The target is a bacterial D-sedoheptulose-7-phosphate isomerase, or possibly one domain of it: MLSCGNGGSHCDAMHFAEELTGRYRENRPGYPAIAISDVSHISCVGNDFGYDHIFSRYVEAVGREGDVLLGISTSGNSGNVIKAIEAAREKGMKVITLTGKDGGKMAGTADIEIRVPHFGYADRIQEIHIKVIHILIQLIEKEMAK

The starting binder is an antibody Fv with a heavy and a light chain: VH: QVQLKQSDAELVKPGASVKISCKASGYTFTNYLMHWVKQKPEQGLDWIGYILPSNGNAKYNEKFKDKVTLTADKSSSTASMHLNSLTSEDSAVYFCKRRNPKTSYWGQGTTLTVSS VL: DILMTQSHKFMSTSVGDRVSITCKASQDLYPYLAWYQQKPGRSPKVLIYSASNRQTGVPDRFTGSGSGTDFTLTISNVQSEDLTDYFCQQTYDMSDTFGVGTKLELK

A model of the two together, with the target as the first chain:
């Protein structure tokens, strides 16, 4: 799995990946996940290919058919997350999004969208997103234990 | 061995509707977007939109939003474009296309002729 | 929307010559541009992706250059089979915007 997001949604993307590669609750094997967070990559791509492509360039390089992208944007309008979704589609990946408000430009672009329909500040949306992340990890653990 | 095979050329009258199909093979149909492009002589290529076959969601160029409806049938691996209320301006070659980071895979094109 | 401009709809050349076809974008594309060749009755074929990377099987005489808003396709030692249509396409986003094309003709 690959995960991406900006600001607090970047922290959520890292939290998702860490709980798969590390652990959530019970000890179990590490599961493959990477948050797109390498500062050297982000700096290089932002400078040479534009900040809109900091996540998409990683997806292009590392993503494989059948992999899953988790794209996180409280507004649904994060340009670099949208470009990552587009790159994932060119790689034959599946896409899950965590969005807020009306889903923005990301609405309808994922195989599965989990939208928090809150139009206030992003912090309340992110509180729900972290709950969803823990649920997703629990479901993944149950499926992988079979 | 990715192949996109489009339906045969169509000759239709103004005011009618038509469906152009694109059958995909050699890859997992539901994993990739299917794009559609219009080519009129001497006017180049116009992007119409795309569809995500896994859920049937489509995105349209505003220019074509009221003219075109995109659908996909997962069981037959077939994407379809429906054009309504045909006029002579709709006479063109229409392509389906799957994007790829290095190259794209194109259908052979379907010629639509709208004539009295 | 990103606008792609090919300023010459027609260009005349001779076999063996060097010709350059230009494409301008309405915004910075970085290297996100492709060049296509299209022969009559055929679908477009990618020659160059990412502004300068030659697609597998494309002859060395085709060279892509430029970045930002100004891009060039250069054909050295033009062959008779090269006398056809050439299009640029922005690949910065998925709204597949194309130039109107440049037809390369015998002088």
């Amino acid at each position: 799995m690959l995960s991406c997001g900006n600001g607090g949604s970047h922290c959520d993307a890292m939290h998702f990946a860490e709980e798969l590669t590390g652990r959530y609750r019970e000890n179990r094997p590490g599961y493959p996940a990477i948050a797109i967070s390498d500062v050297s990559h982000i700096s290089c791509v932002g400078n040479d290919f534009g900040y809109d492509h900091i996540f998409s360039r990683y997806v292009e390089a590392v993503g494989r058919e059948g992999d899953v992208l988790l794209g996180i944007s409280t507004s649904g309008n994060s340009g670099n997350v949208i470009k990552a979704i587009e790159a994932a589609r060119e790689k034959g990946m599946k896409v899950i999004t965590l969005t807020g408000k009306d889903g923005g430009k990301m609405a309808g672009t994922a195989d599965i969208e989990i939208r928090v329909p809150h139009f206030g500040y992003a912090d309340r949306i992110q509180e729900i997103h972290i709950k969803v992340i823990h649920i997703l990890i629990q479901l993944i653990e149950k499926e992988m234990a079979k | 061995q990715v192949q996109l095979k489009q339906s045969d050329a169509e000759l239709v009258k103004p005011g009618a509707s038509v469906k152009i199909s694109c059958k995909a093979s050699g890859y997992t149909f539901t994993n990739y977007l299917m794009h559609w492009v219009k080519q009129k002589p001497e006017q180049g290529l116009d992007w119409i939109g795309y569809i995500l076959p896994s859920n049937g969601n489509a995105k349209y160029n505003e220019k074509f939003k009221d003219k075109v409806t995109l659908t996909a049938d997962k069981s037959s691996s077939t994407a379809s474009m429906h054009l309504n209320s045909l006029t002579s301006e709709d006479s063109a070659v229409y392509f389906c296309k799957r994007r790829n980071p290095k190259t794209s895979y194109w259908g052979q094109g379907t010629t639509l002729t709208v004539s009295s | 929307d990103i606008l792609m401009t090919q300023s010459h709809k027609f260009m005349s050349t001779s076999v063996g010559d060097r010709v350059s076809i230009t494409c301008k974008a309405s915004q910075d594309l970085y290297p996100y541009l492709a060049w296509y060749q299209q022969k009559p009755g055929r679908s477009p074929k990618v020659l160059i992706y990412s502004a300068s990377n030659r697609q597998t099987g494309v002859p060395d005489r085709f060279t892509g250059s430029g970045s930002g808003t100004d891009f060039t396709l250069t054909i050295s030692n033009v062959q008779s089979e090269d006398l056809t249509d050439y299009f640029c396409q922005q690949t910065y986003d998925m709204s597949d915007t194309f130039g109107v094309g440049t037809k390369l003709e015998l002088k």

Residues are numbered sequentially along each chain, and binder residues are marked heavy or light. All structures and rankings here are computed predictions, and no experiment stands behind them.

The site spans helices and loops rich in charged residues. Target Glu90 forms a salt bridge with heavy Arg99, while its neighbour Arg89 lies against heavy Leu33 and Leu52. On one side, CDR-H1 hydrogen-bonds to target Glu65, Gly92 and Lys94, and CDR-H2 to the target loop from Gly108 to Asp111. On the other, the light chain covers target Phe49, His53, Lys83 and Glu86, largely with tyrosines.

The first variant, heavy N100T with light D93N, ranks better than the start and becomes the running best. Before and after, heavy position 100 in CDR-H3 only grazes target Glu90, and light position 93 in CDR-L3 only grazes target Lys83 and Glu86. Light Tyr30 loses its contact with target Phe49. Removing a negative charge near Glu86 may ease repulsion, but the contacts show no clear cause, and neither mutation is tested alone.

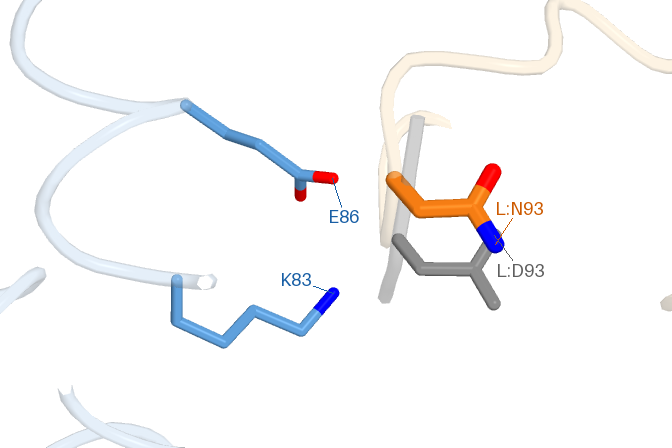
Light D93N beside target Lys83 and Glu86, with the old side chain in gray, the new one in orange and target residues in blue. Only one of the repeated predictions is pictured each time, with dashes for its possible hydrogen bonds; the discussion ignores those that don't recur across predictions.

For light P31D/Y32I/Y92S, the predicted effect is strongly negative. In the running best, light Pro31 rests on target Phe49, and both tyrosines lie against target His53. Light Tyr32 also hydrogen-bonds to target Glu60, and light Tyr92 engages target Lys83. The variant cannot be placed reliably, so the loss of ring surface over this patch is only a plausible explanation.

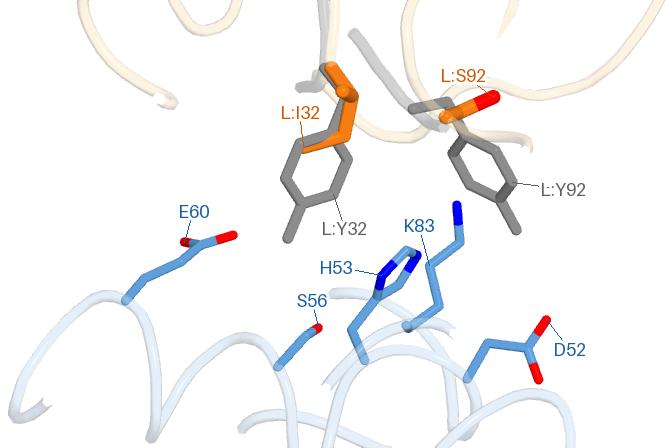
Light Y92S/Y32I laid onto the earlier pose, near target Asp52, His53, Glu60 and Lys83.

Heavy N31Y/L52V ranks about level with the running best and is not kept. Heavy Tyr31 trades the asparagine's hydrogen bonds to target Gly92 and Lys94 for broader packing that reaches Glu65 and Gly66. The shorter heavy Val52 scarcely reaches target Arg89. Heavy Thr28, Thr30 and Asn57 lose hydrogen bonds, while heavy Asn55 gains one, so gains and losses may cancel.

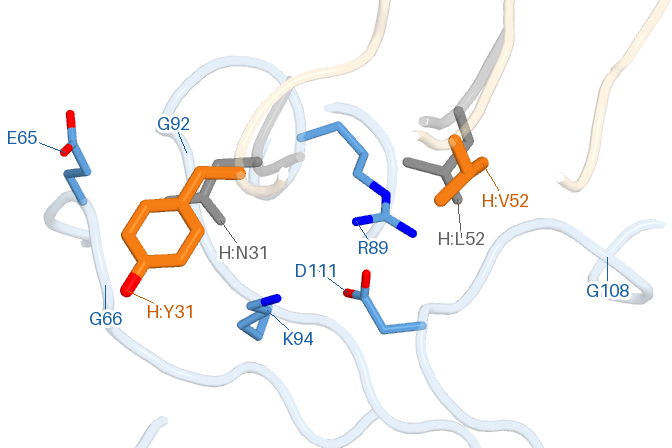
Heavy N31Y/L52V with target Glu65, Arg89, Gly92, Lys94 and Asp111.

Heavy T30K/N31R/L33Y ranks far worse, and no dependable binding mode emerges. Heavy Thr30 and Asn31 both hydrogen-bond to target Lys94, and long cationic replacements probably repel that lysine. A tyrosine may also be too bulky where heavy Leu33 meets target Arg89.

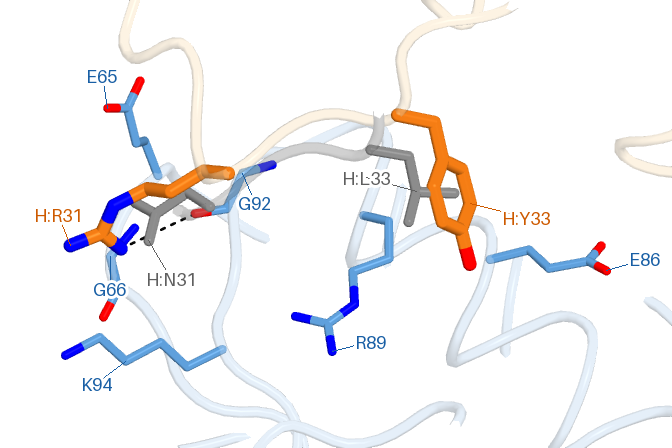
Heavy N31R/L33Y among target Glu65, Glu86, Arg89, Gly92 and Lys94.

Pairing heavy Y32R with light Y32N has a large negative predicted effect. Heavy Tyr32 hydrogen-bonds to target Glu65 and lays its ring along Glu90, Lys91 and Gly92, while light Tyr32 spans target His53 and Glu60. Both replacements can form hydrogen bonds, but neither has an aromatic face. That loss may matter, although the variant's geometry is too uncertain to show it.

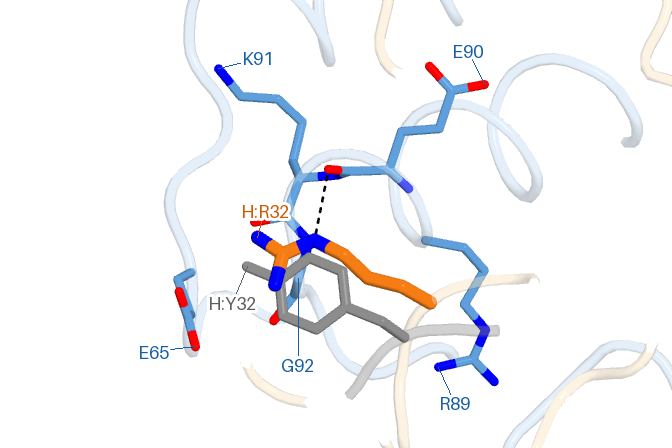
Heavy Y32R beside target Glu65 and the stretch from Arg89 to Gly92.

With heavy T28A/L52D, the design ranks far worse and has no trustworthy pose. Alanine cannot keep the hydrogen bond from heavy Thr28 to target Glu65. Aspartate might seem a natural partner for target Arg89, but it removes the nonpolar surface that heavy Leu52 offers that residue. It also brings an acid near target Asp111, which may add to the cost.

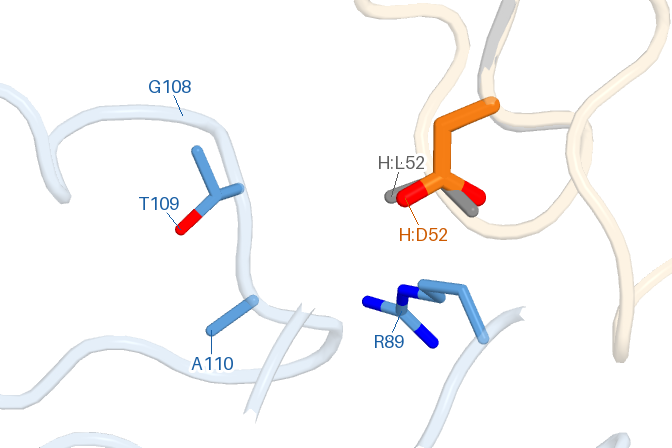
Heavy L52D laid onto the earlier pose, with target Arg89, Gly108, Thr109 and Ala110.

Heavy T100N/T103S with light N93P ranks far worse. The restored heavy Asn100 still only brushes target Glu90, and heavy position 103 makes no lasting contact in either form. Light Pro93 loses the slight contact with target Lys83, and the adjacent light Tyr92 loses its backbone hydrogen bond to that lysine. Proline may reshape CDR-L3, though the heavy mutations could contribute too.

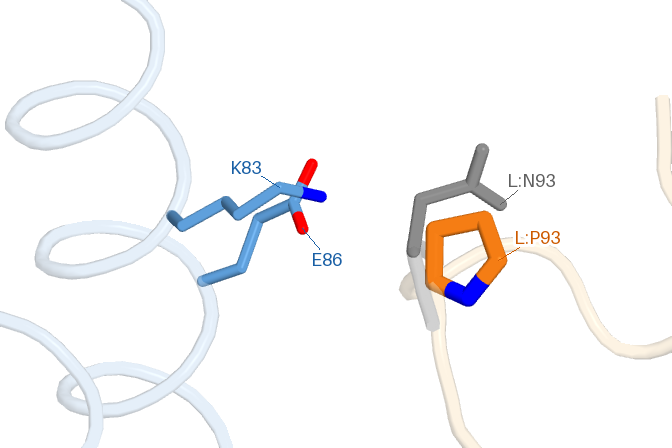
Light N93P next to target Lys83 and Glu86.

The predicted effect of heavy Y32W/R99Y with light N93P is strongly negative, and the complex is left poorly defined. Tyrosine cannot reproduce the salt bridge from heavy Arg99 to target Glu90. Tryptophan is larger than heavy Tyr32 and lacks its hydroxyl, the likely partner of target Glu65. With the light-chain proline present again, any of the three mutations could be responsible.

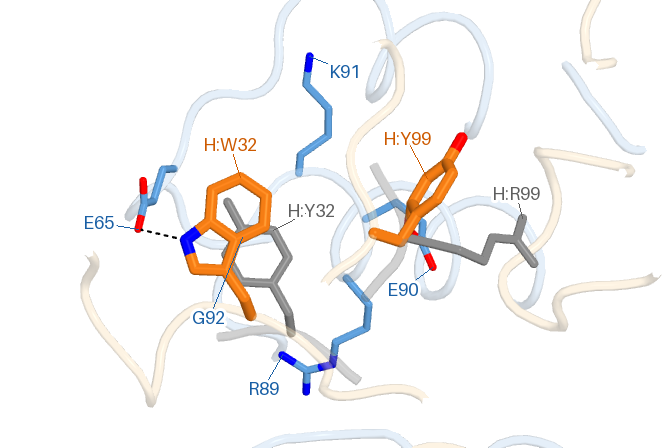
Heavy Y32W/R99Y with target Glu65, Arg89, Glu90, Lys91 and Gly92.

Heavy L52V/T100H ranks worse. Valine again loosens the contact with target Arg89, and heavy His100 gives up the threonine's glancing contact with target Glu90. Heavy Lys59 gains a hydrogen bond to the backbone of target Ala107, while heavy Thr28 loses its bond to target Glu65. Since the earlier valine variant holds level, either histidine is costly here or heavy Tyr31 compensates there.

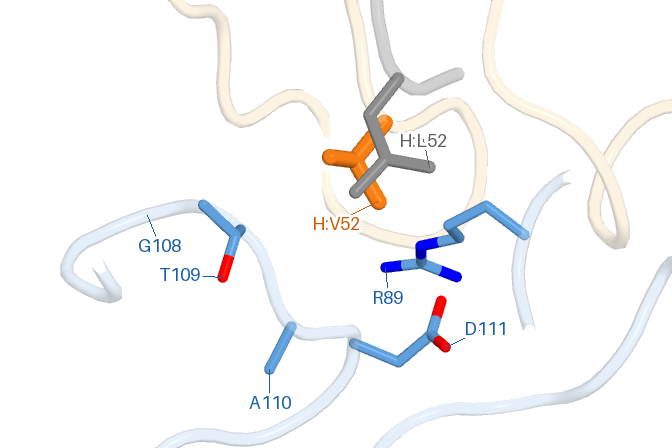
Heavy L52V beside target Arg89 and the loop from Gly108 to Asp111.

Combining heavy N55D with light M94K gives a large negative predicted effect. Heavy Asn55 hydrogen-bonds to the backbone of target Ala110, and if it acts as the donor, aspartate cannot replace it. Light Met94 lies against target Glu86 and Glu90, where lysine offers complementary charge but may be costly to bury. The variant yields no reliable structure in which to check either idea.

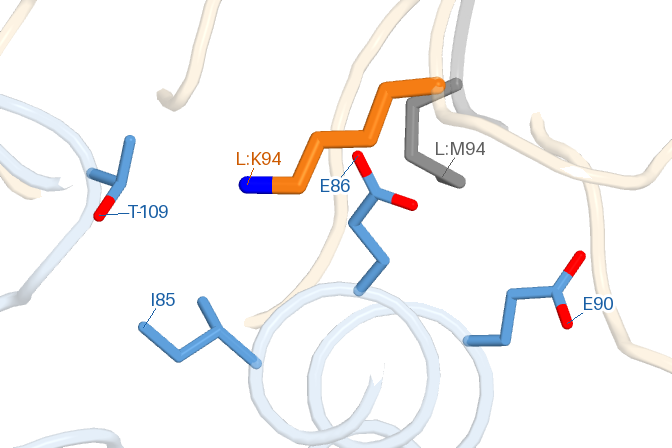
Light M94K laid onto the earlier pose, near target Ile85, Glu86, Glu90 and Thr109.

Heavy L52I/R99E ranks far worse, with no settled placement on the target. Isoleucine preserves the hydrocarbon character next to target Arg89, whereas glutamate replaces the salt-bridge partner of target Glu90 with a like charge. The charge reversal is the likelier cause on chemical grounds, though it is not isolated.

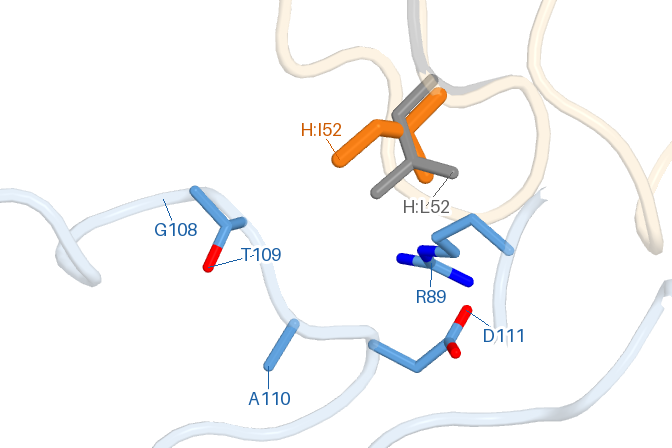
Heavy L52I with target Arg89, Gly108, Thr109, Ala110 and Asp111.

For heavy Y32R with light Y32F, the predicted effect is strongly negative. Light Phe32 retains a ring that could meet target His53, but has no hydroxyl for target Glu60. As in the earlier variant with heavy Arg32, the pose is unresolved, which suggests that arginine is a poor substitute for the tyrosine despite the nearby target Glu65.

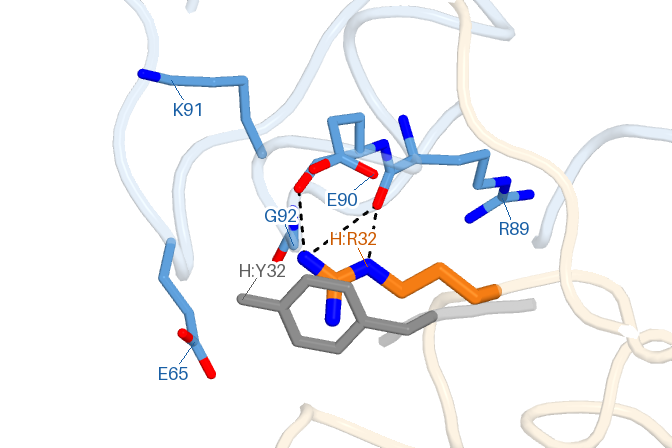
Heavy Y32R near target Glu65, Glu90, Lys91 and Gly92.

Heavy Y32N with light Y92L ranks far worse. Asparagine is probably too short to span target Glu65 and Gly92 as heavy Tyr32 does, and leucine lacks the flat face that light Tyr92 presents to target His53 and Lys83. The new contacts cannot be modelled with confidence, and the two losses cannot be separated.

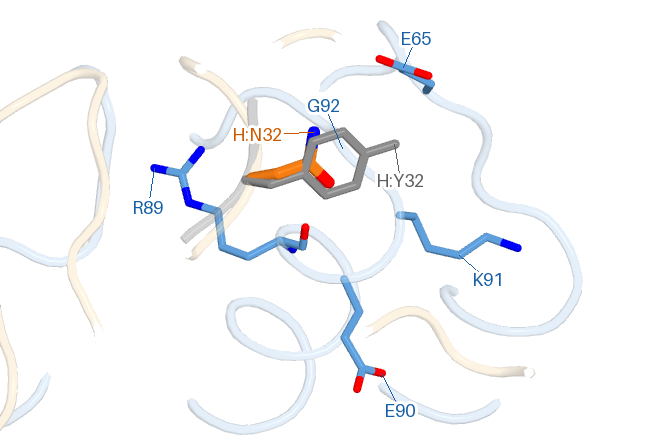
Heavy Y32N with target Glu65 and residues Arg89 to Gly92.

Light M94L/S95L has a positive predicted effect and joins heavy N100T and light D93N in the running best. Light Leu94 keeps the methionine's contacts with target Glu86 and Glu90 and adds Arg89, so a branched side chain may fit better against the carbon stems of these charged helix residues. Light position 95 has no steady target contact before or after, but could act through loop shape. The gain comes although heavy Thr28 loses its hydrogen bond to target Glu65.

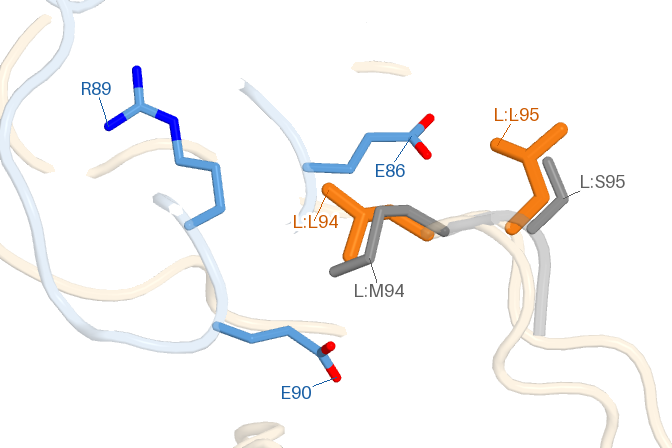
Light M94L/S95L alongside target Glu86, Arg89 and Glu90.

Heavy L52I/N57L with light Y32K ranks far better, and all three mutations are carried forward. Light Lys32 turns a hydrogen bond with target Glu60 into a salt bridge, and light Tyr30 now lies against target His53. Heavy Ile52 keeps target Arg89 and exchanges Asp111 for Thr109. Heavy Leu57 gives up a hydrogen bond to the backbone of target Gly108 and only skims that loop, while heavy Tyr32 loses its packing against target Glu90. The new charge pair and rearranged packing plausibly outweigh these losses, though no single mutation can take the credit. Isoleucine's presence here also points to heavy R99E as the problem in their earlier pairing.

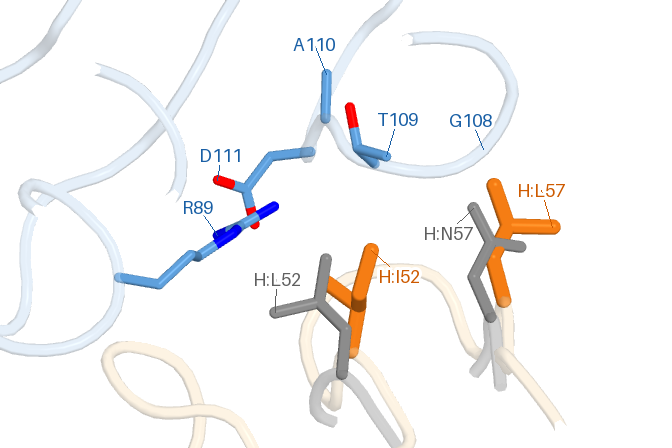
Heavy L52I/N57L beside target Arg89 and the loop from Gly108 to Asp111.

Heavy T28S with light Y30F leaves the ranking essentially unchanged and is not adopted. Serine, like threonine, makes only marginal contact with target Glu65. Light Phe30 keeps the contact with target His53 but loses that with Phe49, which suggests some tolerance at these positions.

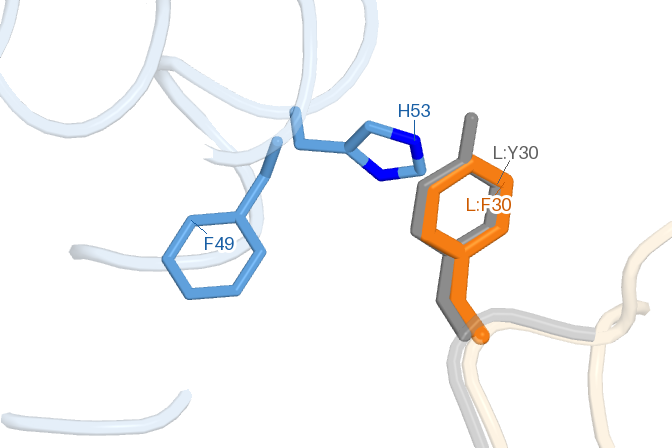
Light Y30F with target Phe49 and His53.

The overall best design carries heavy L52I/N57L/N100T and light Y32K/D93N/M94L/S95L. It ranks far better than the start, and its interface is predicted with confidence: VH: QVQLKQSDAELVKPGASVKISCKASGYTFTNYLMHWVKQKPEQGLDWIGYIIPSNGLAKYNEKFKDKVTLTADKSSSTASMHLNSLTSEDSAVYFCKRRTPKTSYWGQGTTLTVSS VL: DILMTQSHKFMSTSVGDRVSITCKASQDLYPKLAWYQQKPGRSPKVLIYSASNRQTGVPDRFTGSGSGTDFTLTISNVQSEDLTDYFCQQTYNLLDTFGVGTKLELK

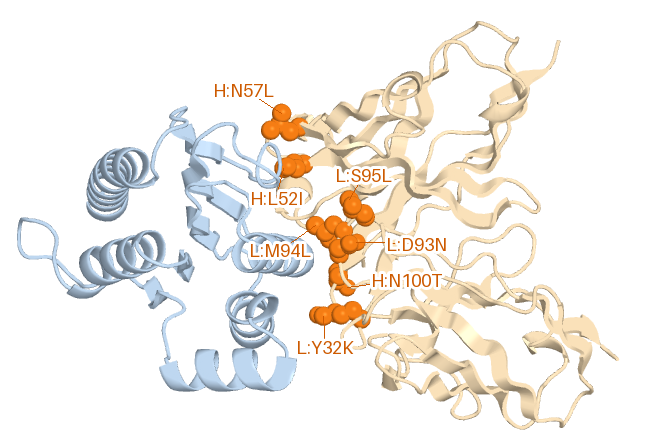
The final complex, with the target in pale blue, the binder in pale orange and side chains that differ from the start as orange spheres.

Against this target, the predictions favor positive charge at particular places: heavy Arg99 opposite target Glu90 and light Lys32 opposite target Glu60. Around target Arg89 and Glu86 they favor aliphatic side chains with enough reach, namely heavy Leu33, heavy Ile52 and light Leu94. Tyrosine suits heavy position 32, between target Glu65 and Gly92, and light position 92, against target His53 and Lys83, while either tyrosine or phenylalanine appears to serve at light position 30. Small neutral polar residues at heavy positions 30, 31, 54 and 55 supply hydrogen bonds to target Lys94, Glu65, Asp111 and Ala110.

Because every variant combines mutations, what to avoid is inferred. The predictions disfavor variants with acids at heavy positions 52, 55 or 99, cations facing target Lys94, proline at light position 93, lysine at light position 94, or replacements of heavy Tyr32 or light Tyr92. An opposite charge nearby is not reason enough to add a charged residue, since much of this charged surface is best met, in these models, by close nonpolar packing.